# Replacing side chains in an antibody against a YCII-related protein

An arginine on a glycine-flanked loop marked one edge of the site on this target, a YCII-related domain-containing protein from Hyphomicrobiales. Beyond it lay strands rich in hydrophobic side chains and a helix bearing a glutamate.

Target sequence: MITYFVVQSFTLGSRGAFIADDPVPATGAEHARRLAEKLAANKAGVIAFSRSGDQATGEFEDATVLFISGDLPTEVEEAIAA

Starting antibody Fv: VH: QVQLQESGPGLVAPSQSLSITCTVSGFDLNYYQINWVRQPPGKGLEWLGMINWFGTSSYNSALKSRLSISKDNSKSQVFLKMNSLHTDDTARYYCARVSRNILAYWGQGTTVTVSS VL: DIVLTQSPASLSASVGETVTITCRASGNVDDLLAWYQQKQGKSPQLLVYYADKLADGVPSRFSGSGSGTQYSLKINSLQPDDFGSYYCQHGDFSTYTFGGGTKLEIK

This is the structural model for those sequences.
């Protein structure tokens, strides 16, 4: 079982199209939250999350949300709500 | 040295299902989106769908009812399934890695022929 | 959804000429437009991204321009290796679309 931590930020175009920035790996939940809070000042949307899974089988649990700010793509909002 | 390679069945009968595997190396599927694109002989590129690092997928609306994209991070593989094949589904099928909405890295493609 | 209309569909030109290919979007794409070259039997290769940024390793005789709904790819001083097909592409986080393509042939 492994857990990885990611911060994903987005910018918006004039038509409301989301541009996904490259995701940023973090070393833990607190690092992910701090980085996401910093990015939120300059980004249209930010999400920090973790996923735990079994590397041997490739089976991963649903993401655990650590931080959200701003606007997120519908696909991301649906993944969170599930 | 980012690499993607498609592997598919070659020849498939109409009404059957298509399964293609994209095997990737040089990057981690937990951090990148993979797109599927096809190209019928002598025709243009058609986007089919994608799977993102969250594990959610989106699809070309005209084909959505027949498409399914999934992945296995431990094998570095992404899977495309298309049901209810028609001869018009004959094409070269590509997988590509996306960064910042750009398809910078493509596989070589695999040709699938749908014929009786 | 965004539709990309690419013109011309085919083009014949001689080595050394300058050609321009156009891509019209059905709505404002905010410079989220890329150009790809595809040589016969090969995978597409990225040439230009974000309307006017050259991909690594692409010769400077290629250039992209445009904004809003109107975009162009210009190829100065055509070389034999430039013949093939060209595609414009737009994408957001969720969906991607390609232009119909332009086949560039040697005259």

All structures and outcomes here were computed, and none was measured. Numbering runs sequentially along each chain. Antibody residues are labelled heavy or light, and unlabelled residues belong to the target. Each design was made from and compared with the reference, the best design up to that point, initially the starting Fv.

## Heavy R100K

Heavy Arg100, in CDR-H3, formed a salt bridge with Asp21. Its replacement by lysine yielded a binder predicted to be about equivalent to the reference, which stayed in place. The lysine rested against Asp22 without the bridge, suggesting that this ion pair was dispensable.

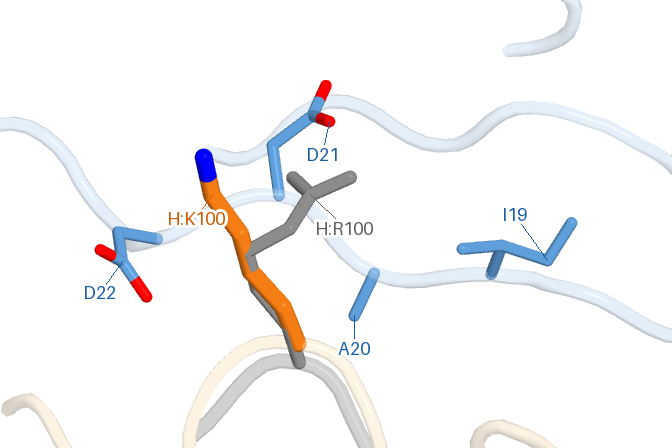
Heavy R100K, with the old side chain gray, the new one orange and target residues Ile19 to Asp22 blue. Here and below, any dashes link polar atoms that lie close in one sampled model; the description keeps to bonds found in a majority of the models.

## Heavy T56S, heavy N101D and light D30E

Heavy Thr56 grazed Glu75 and Ala79, while heavy Asn101 touched Ile19 and hydrogen-bonded to the Phe18 backbone. Light Asp30, in CDR-L1, hydrogen-bonded to the loop at Ser14 and Arg15. The predicted binding outcome was a loss.

Heavy Ser56 made no stable contact, heavy Asp101 bonded to the Ala20 backbone, and light Glu30 lay against Ala17. A weakened hold on the loop may have contributed, although no replacement was isolated.

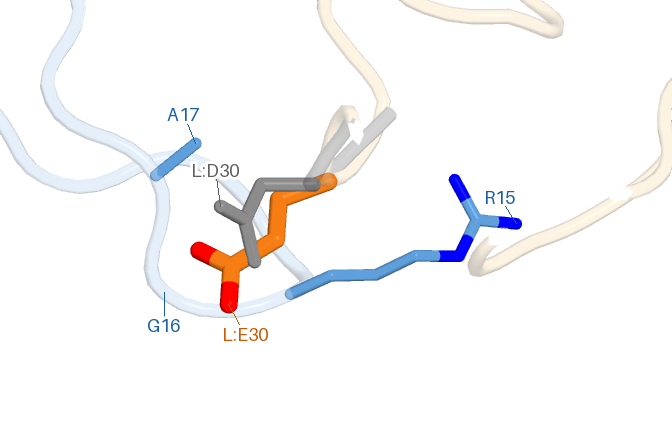
Light D30E near Arg15, Gly16 and Ala17, with the old binder laid onto the new pose.

## Heavy T56S, heavy N101A and light F93G

Light Phe93, in CDR-L3, nestled among Phe10, Ala20, Pro73 and Val76. Heavy Asn101 held Phe18 and Ile19, and heavy Thr56 skimmed the helix. With these replacements introduced, predicted affinity fell sharply. The complex could not be modelled reliably, but removing a ring that spanned strand and helix plausibly cost much hydrophobic packing.

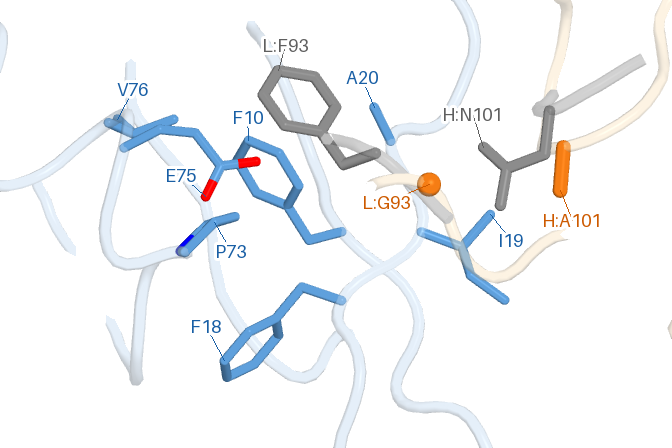
Light F93G and heavy N101A, shown with Phe10, Phe18, Ile19, Ala20, Pro73 and Val76.

## Heavy T56S, heavy N101V and light L32N

Heavy Asn101 and light Leu32 both touched Ile19, while heavy Thr56 sat at the helix's edge. Against the reference, this design likely tied on predicted binding, and it was not kept.

Heavy Val101 packed against Ile19, but light Asn32 only brushed it, as heavy Ser56 did Glu75. The asparagine's hydrogen bond to Phe18 therefore seemed replaceable, at least in this combination.

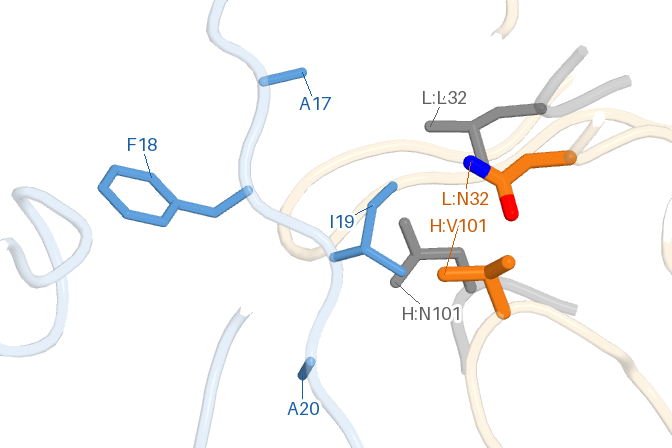
Heavy N101V and light L32N beside Ala17 to Ala20.

## Heavy S58T, light D30Y and light Y50G

Heavy Ser58 had no stable target partner, light Asp30 gripped the loop from Gly13 to Arg15, and light Tyr50 grazed Ile19. Together, the replacements worsened predicted binding. No dependable pose emerged, so contacts could not explain the decline.

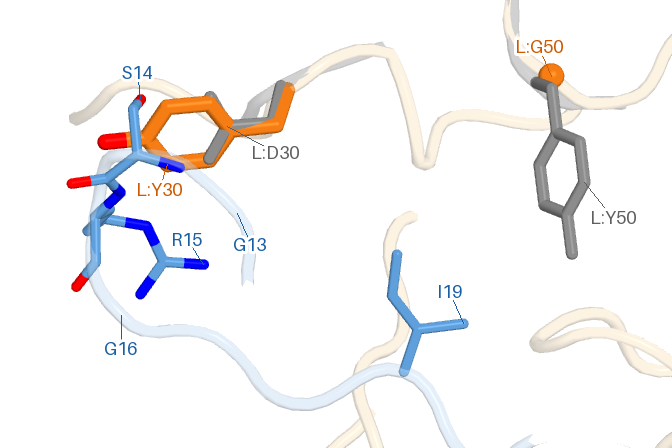
Light D30Y and Y50G laid onto the earlier pose, near Gly13 to Gly16 and Ile19.

## Heavy Y31R, heavy F54V and light L32F

Heavy Tyr31 lay against Val6, Pro23 and Pro25, heavy Phe54 against Ile47, Phe49 and Val76, and light Leu32 against Ile19. Computed binding went down steeply. The pose was too uncertain to read, but taking aromatic rings away from these hydrophobic patches was a likely cause.

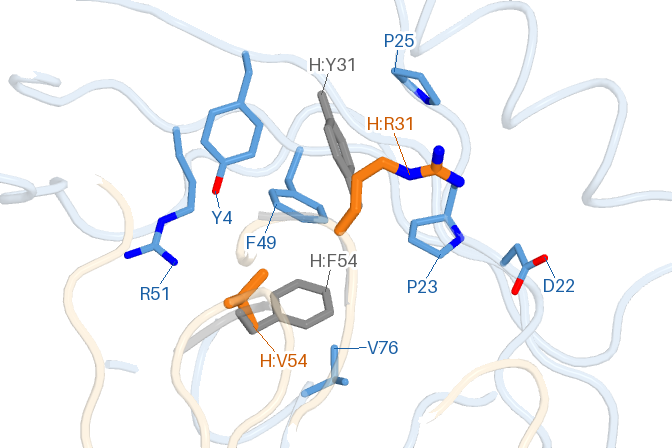
Heavy Y31R and F54V laid onto the earlier pose, near Tyr4, Pro23, Pro25, Phe49 and Val76.

## Light S94Y

Light Ser94 touched Glu75 on the helix and hydrogen-bonded to it. Tyrosine yielded a binder predicted to match the reference roughly, and was not adopted. It kept the packing but lost the bond, while contacts gained and lost elsewhere may have cancelled out.

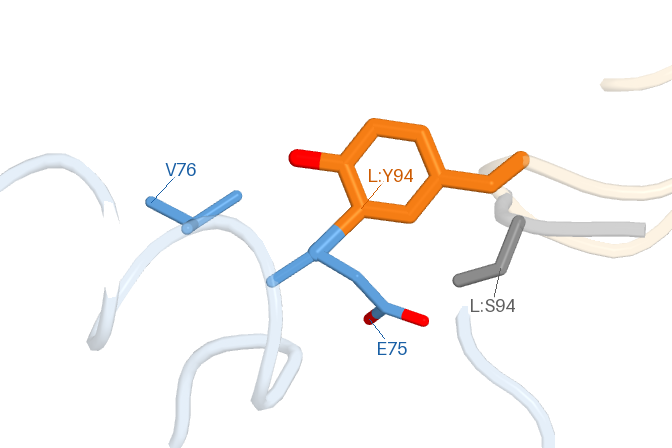
Light S94Y beside Glu75 and Val76.

## Light S94A

Alanine removed the hydroxyl through which light Ser94 bonded to Glu75. The predicted outcome was a wash, so serine stayed. Alanine still touched Glu75, and with both small and large side chains tolerated, this position appeared undemanding.

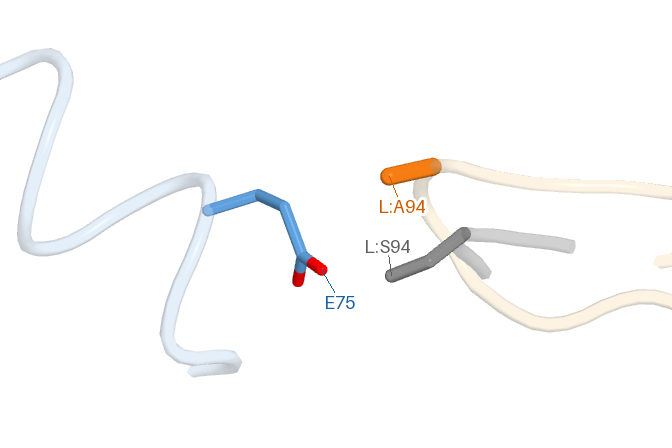
Light S94A beside Glu75.

## Light D30K

This replacement reversed the charge of light Asp30, which touched Gly13 and Ser14 and hydrogen-bonded to Ser14 and the Arg15 backbone. With lysine introduced, predicted affinity rose, and the design became the reference.

Light Lys30 lay along Arg15 and Ala17, and neighbouring light Asp31 gained a salt bridge with Arg15. A lysine next to an arginine looks unfavourable by charge alone, so the benefit probably came from a rearrangement that let its neighbour pair with the loop.

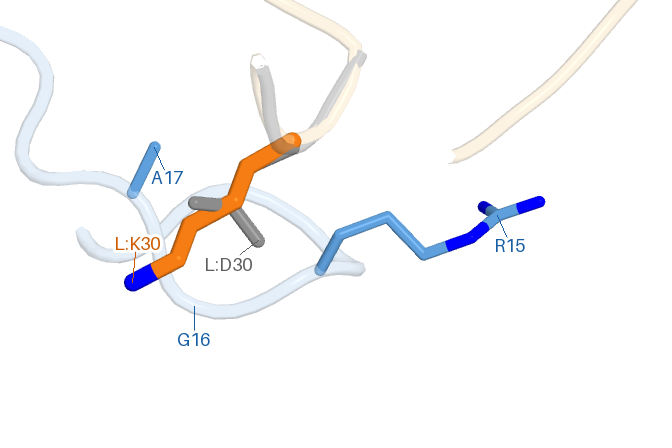
Light D30K near Arg15, Gly16 and Ala17, with the old binder laid onto the new pose.

## Heavy N30S, light Y50S and light F93V

In the new reference, heavy Asn30 touched Tyr4, light Tyr50 touched Ile19, and light Phe93 met Phe10, Phe18, Ala20 and Pro73. This design likely lost on modelled binding.

Heavy Ser30 still reached Tyr4, but light Ser50 let go of Ile19, and light Val93 met only Pro73 and Glu75. The smaller light-chain residues probably left the hydrophobic strands less well covered.

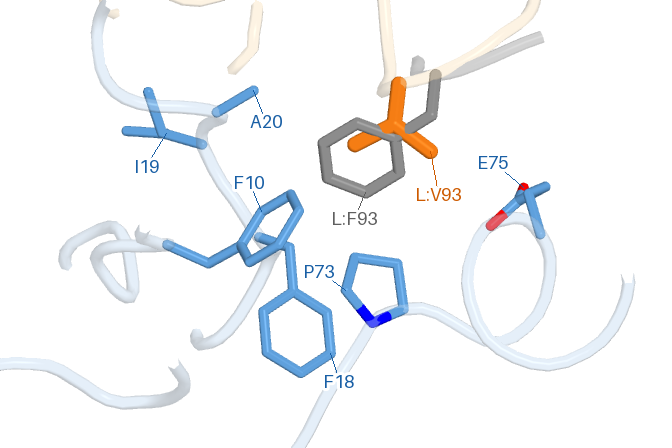
Light F93V among Phe10, Phe18, Ala20, Pro73 and Glu75.

## Light D31W

Light Asp31 lay against Arg15 and formed a salt bridge with it. Replacement by tryptophan worsened predicted binding. The ring still touched Arg15, but the bridge vanished, as did the contact between light Lys30 and that arginine. Bulk was apparently a poor substitute for complementary charge.

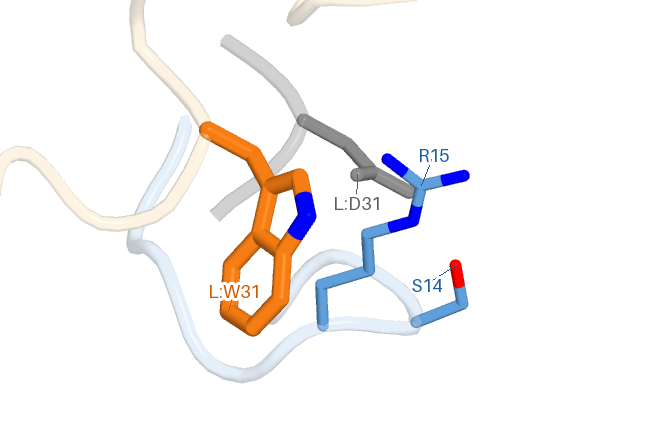
Light D31W beside Ser14 and Arg15.

## Heavy Y31R, light Y50T and light F93M

Heavy Tyr31 covered Tyr4, Val6, Pro23 and Pro25, light Tyr50 met Ile19, and light Phe93 sat among Phe10, Phe18, Ala20 and Pro73. Computed binding went down.

Heavy Arg31 retained only Val6 and Pro25, light Thr50 scarcely reached Ile19, and light Met93 lost Phe18. Each covered less than the ring it replaced, so the cost may have been shared.

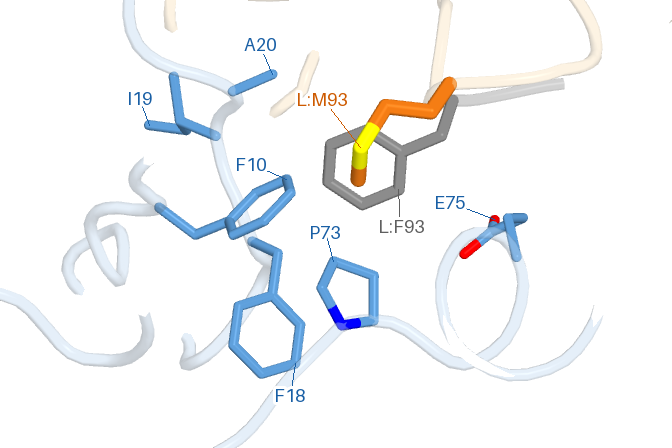
Light F93M among Phe10, Phe18, Ala20 and Pro73.

## Heavy W53Y, heavy R100K and light A51I

Heavy Trp53, in CDR-H2, rested on Gln8 and Phe49. Heavy Arg100 touched Ile19 and paired with Asp21, while light Ala51 had no lasting target contact. The replacements yielded a binder predicted to be tighter, which became the reference.

Heavy Tyr53 kept the packing and added hydrogen bonds to Gln8 and, through its backbone, Tyr4. Light Ile51 reached Arg15, although light Asp31 lost its salt bridge there, and heavy Lys100 made only glancing contacts. Because heavy R100K alone had been neutral, the tyrosine, the isoleucine or both probably supplied the gain.

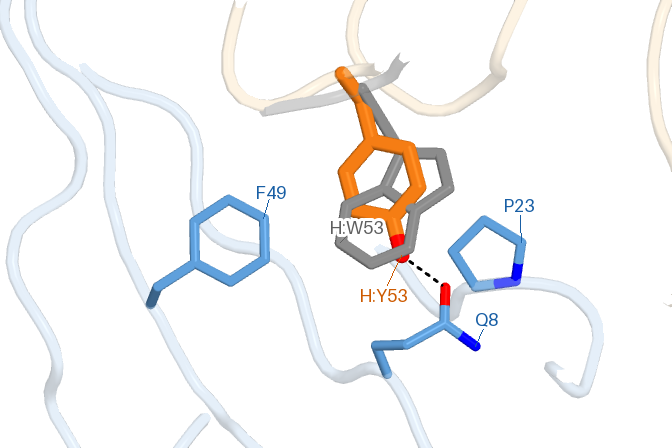
Heavy W53Y beside Gln8, Pro23 and Phe49.

## Light D92S

In the reference, light Asp92 of CDR-L3 sat close to Glu75, which is also acidic. The predicted binding outcome for serine was a gain, and it was carried forward.

Light Ser92 hydrogen-bonded to Glu75, presumably turning repulsion into attraction. The heavy chain's contacts also shifted: heavy Thr56 settled on Ala79, and heavy Tyr53 traded packing on Gln8 for Val6 and Pro23.

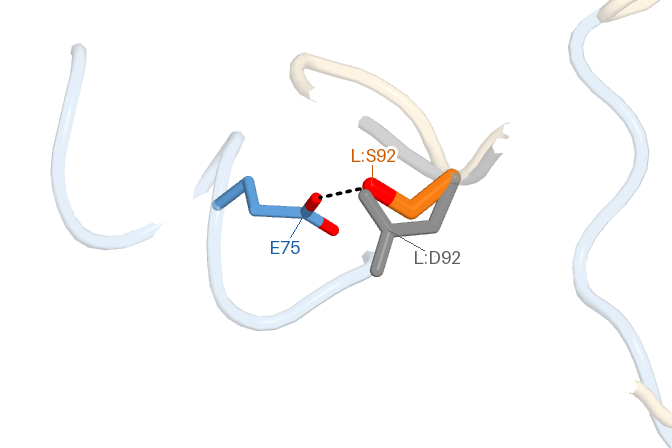
Light D92S beside Glu75.

## Heavy N101D

Heavy Asn101 now hydrogen-bonded to the Ala20 backbone. With aspartate introduced, predicted affinity fell. That bond survived, but light Phe93 and light Ser94 lost their backbone bonds to Glu75. Since uncharged valine had been tolerated in an earlier combination, the trouble may have been a charge placed beside a hydrophobic strand.

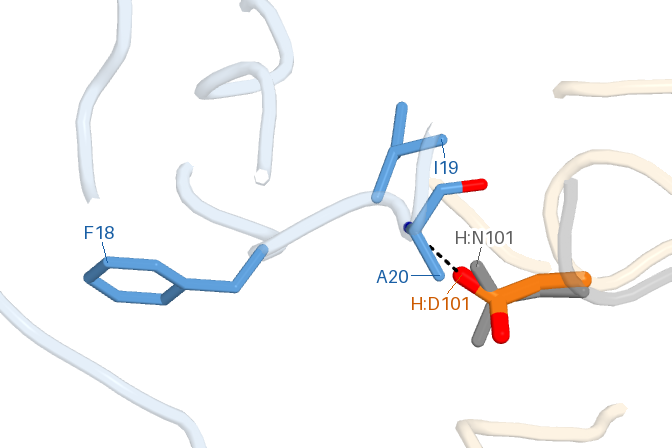
Heavy N101D beside Phe18, Ile19 and Ala20.

## Heavy W53Y and R100K with light D30K, A51I and D92S

The best design overall carried these five replacements. It was predicted to bind far better than the starting Fv, with a confidently modelled interface.

Final sequence: VH: QVQLQESGPGLVAPSQSLSITCTVSGFDLNYYQINWVRQPPGKGLEWLGMINYFGTSSYNSALKSRLSISKDNSKSQVFLKMNSLHTDDTARYYCARVSKNILAYWGQGTTVTVSS VL: DIVLTQSPASLSASVGETVTITCRASGNVKDLLAWYQQKQGKSPQLLVYYIDKLADGVPSRFSGSGSGTQYSLKINSLQPDDFGSYYCQHGSFSTYTFGGGTKLEIK

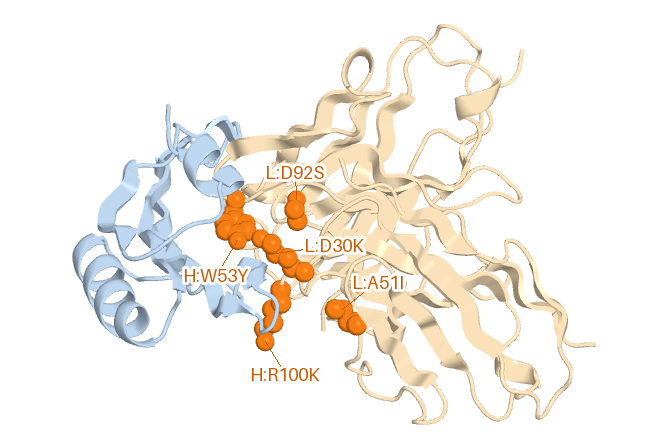
The final complex, with the target pale blue, the binder pale orange and side chains that differ from the start as orange spheres.

## What this target wanted from a binder

The predictions favoured aromatic rings over the hydrophobic patches: light Phe93 on Phe10 and Ala20, heavy Phe54 on Ile47, Phe49 and Val76, heavy Tyr31 on Val6 and Pro25, and light Tyr50 on Ile19. Every design that removed one fared worse, though always alongside other replacements. At heavy position 53, tyrosine combined packing with a hydrogen bond to Gln8.

At the Arg15 loop, they favoured lysine at light position 30 and aspartate at light 31, which ended up hydrogen-bonded along the loop's backbone, with possible help from light Ile51. Facing Glu75, they favoured a small, neutral hydrogen-bond donor at light 92. Light 94 tolerated different sizes, and heavy 100 accepted arginine or lysine. They argued against aspartate at light 92 or heavy 101, tryptophan at light 31, and giving up the rings that covered the strands.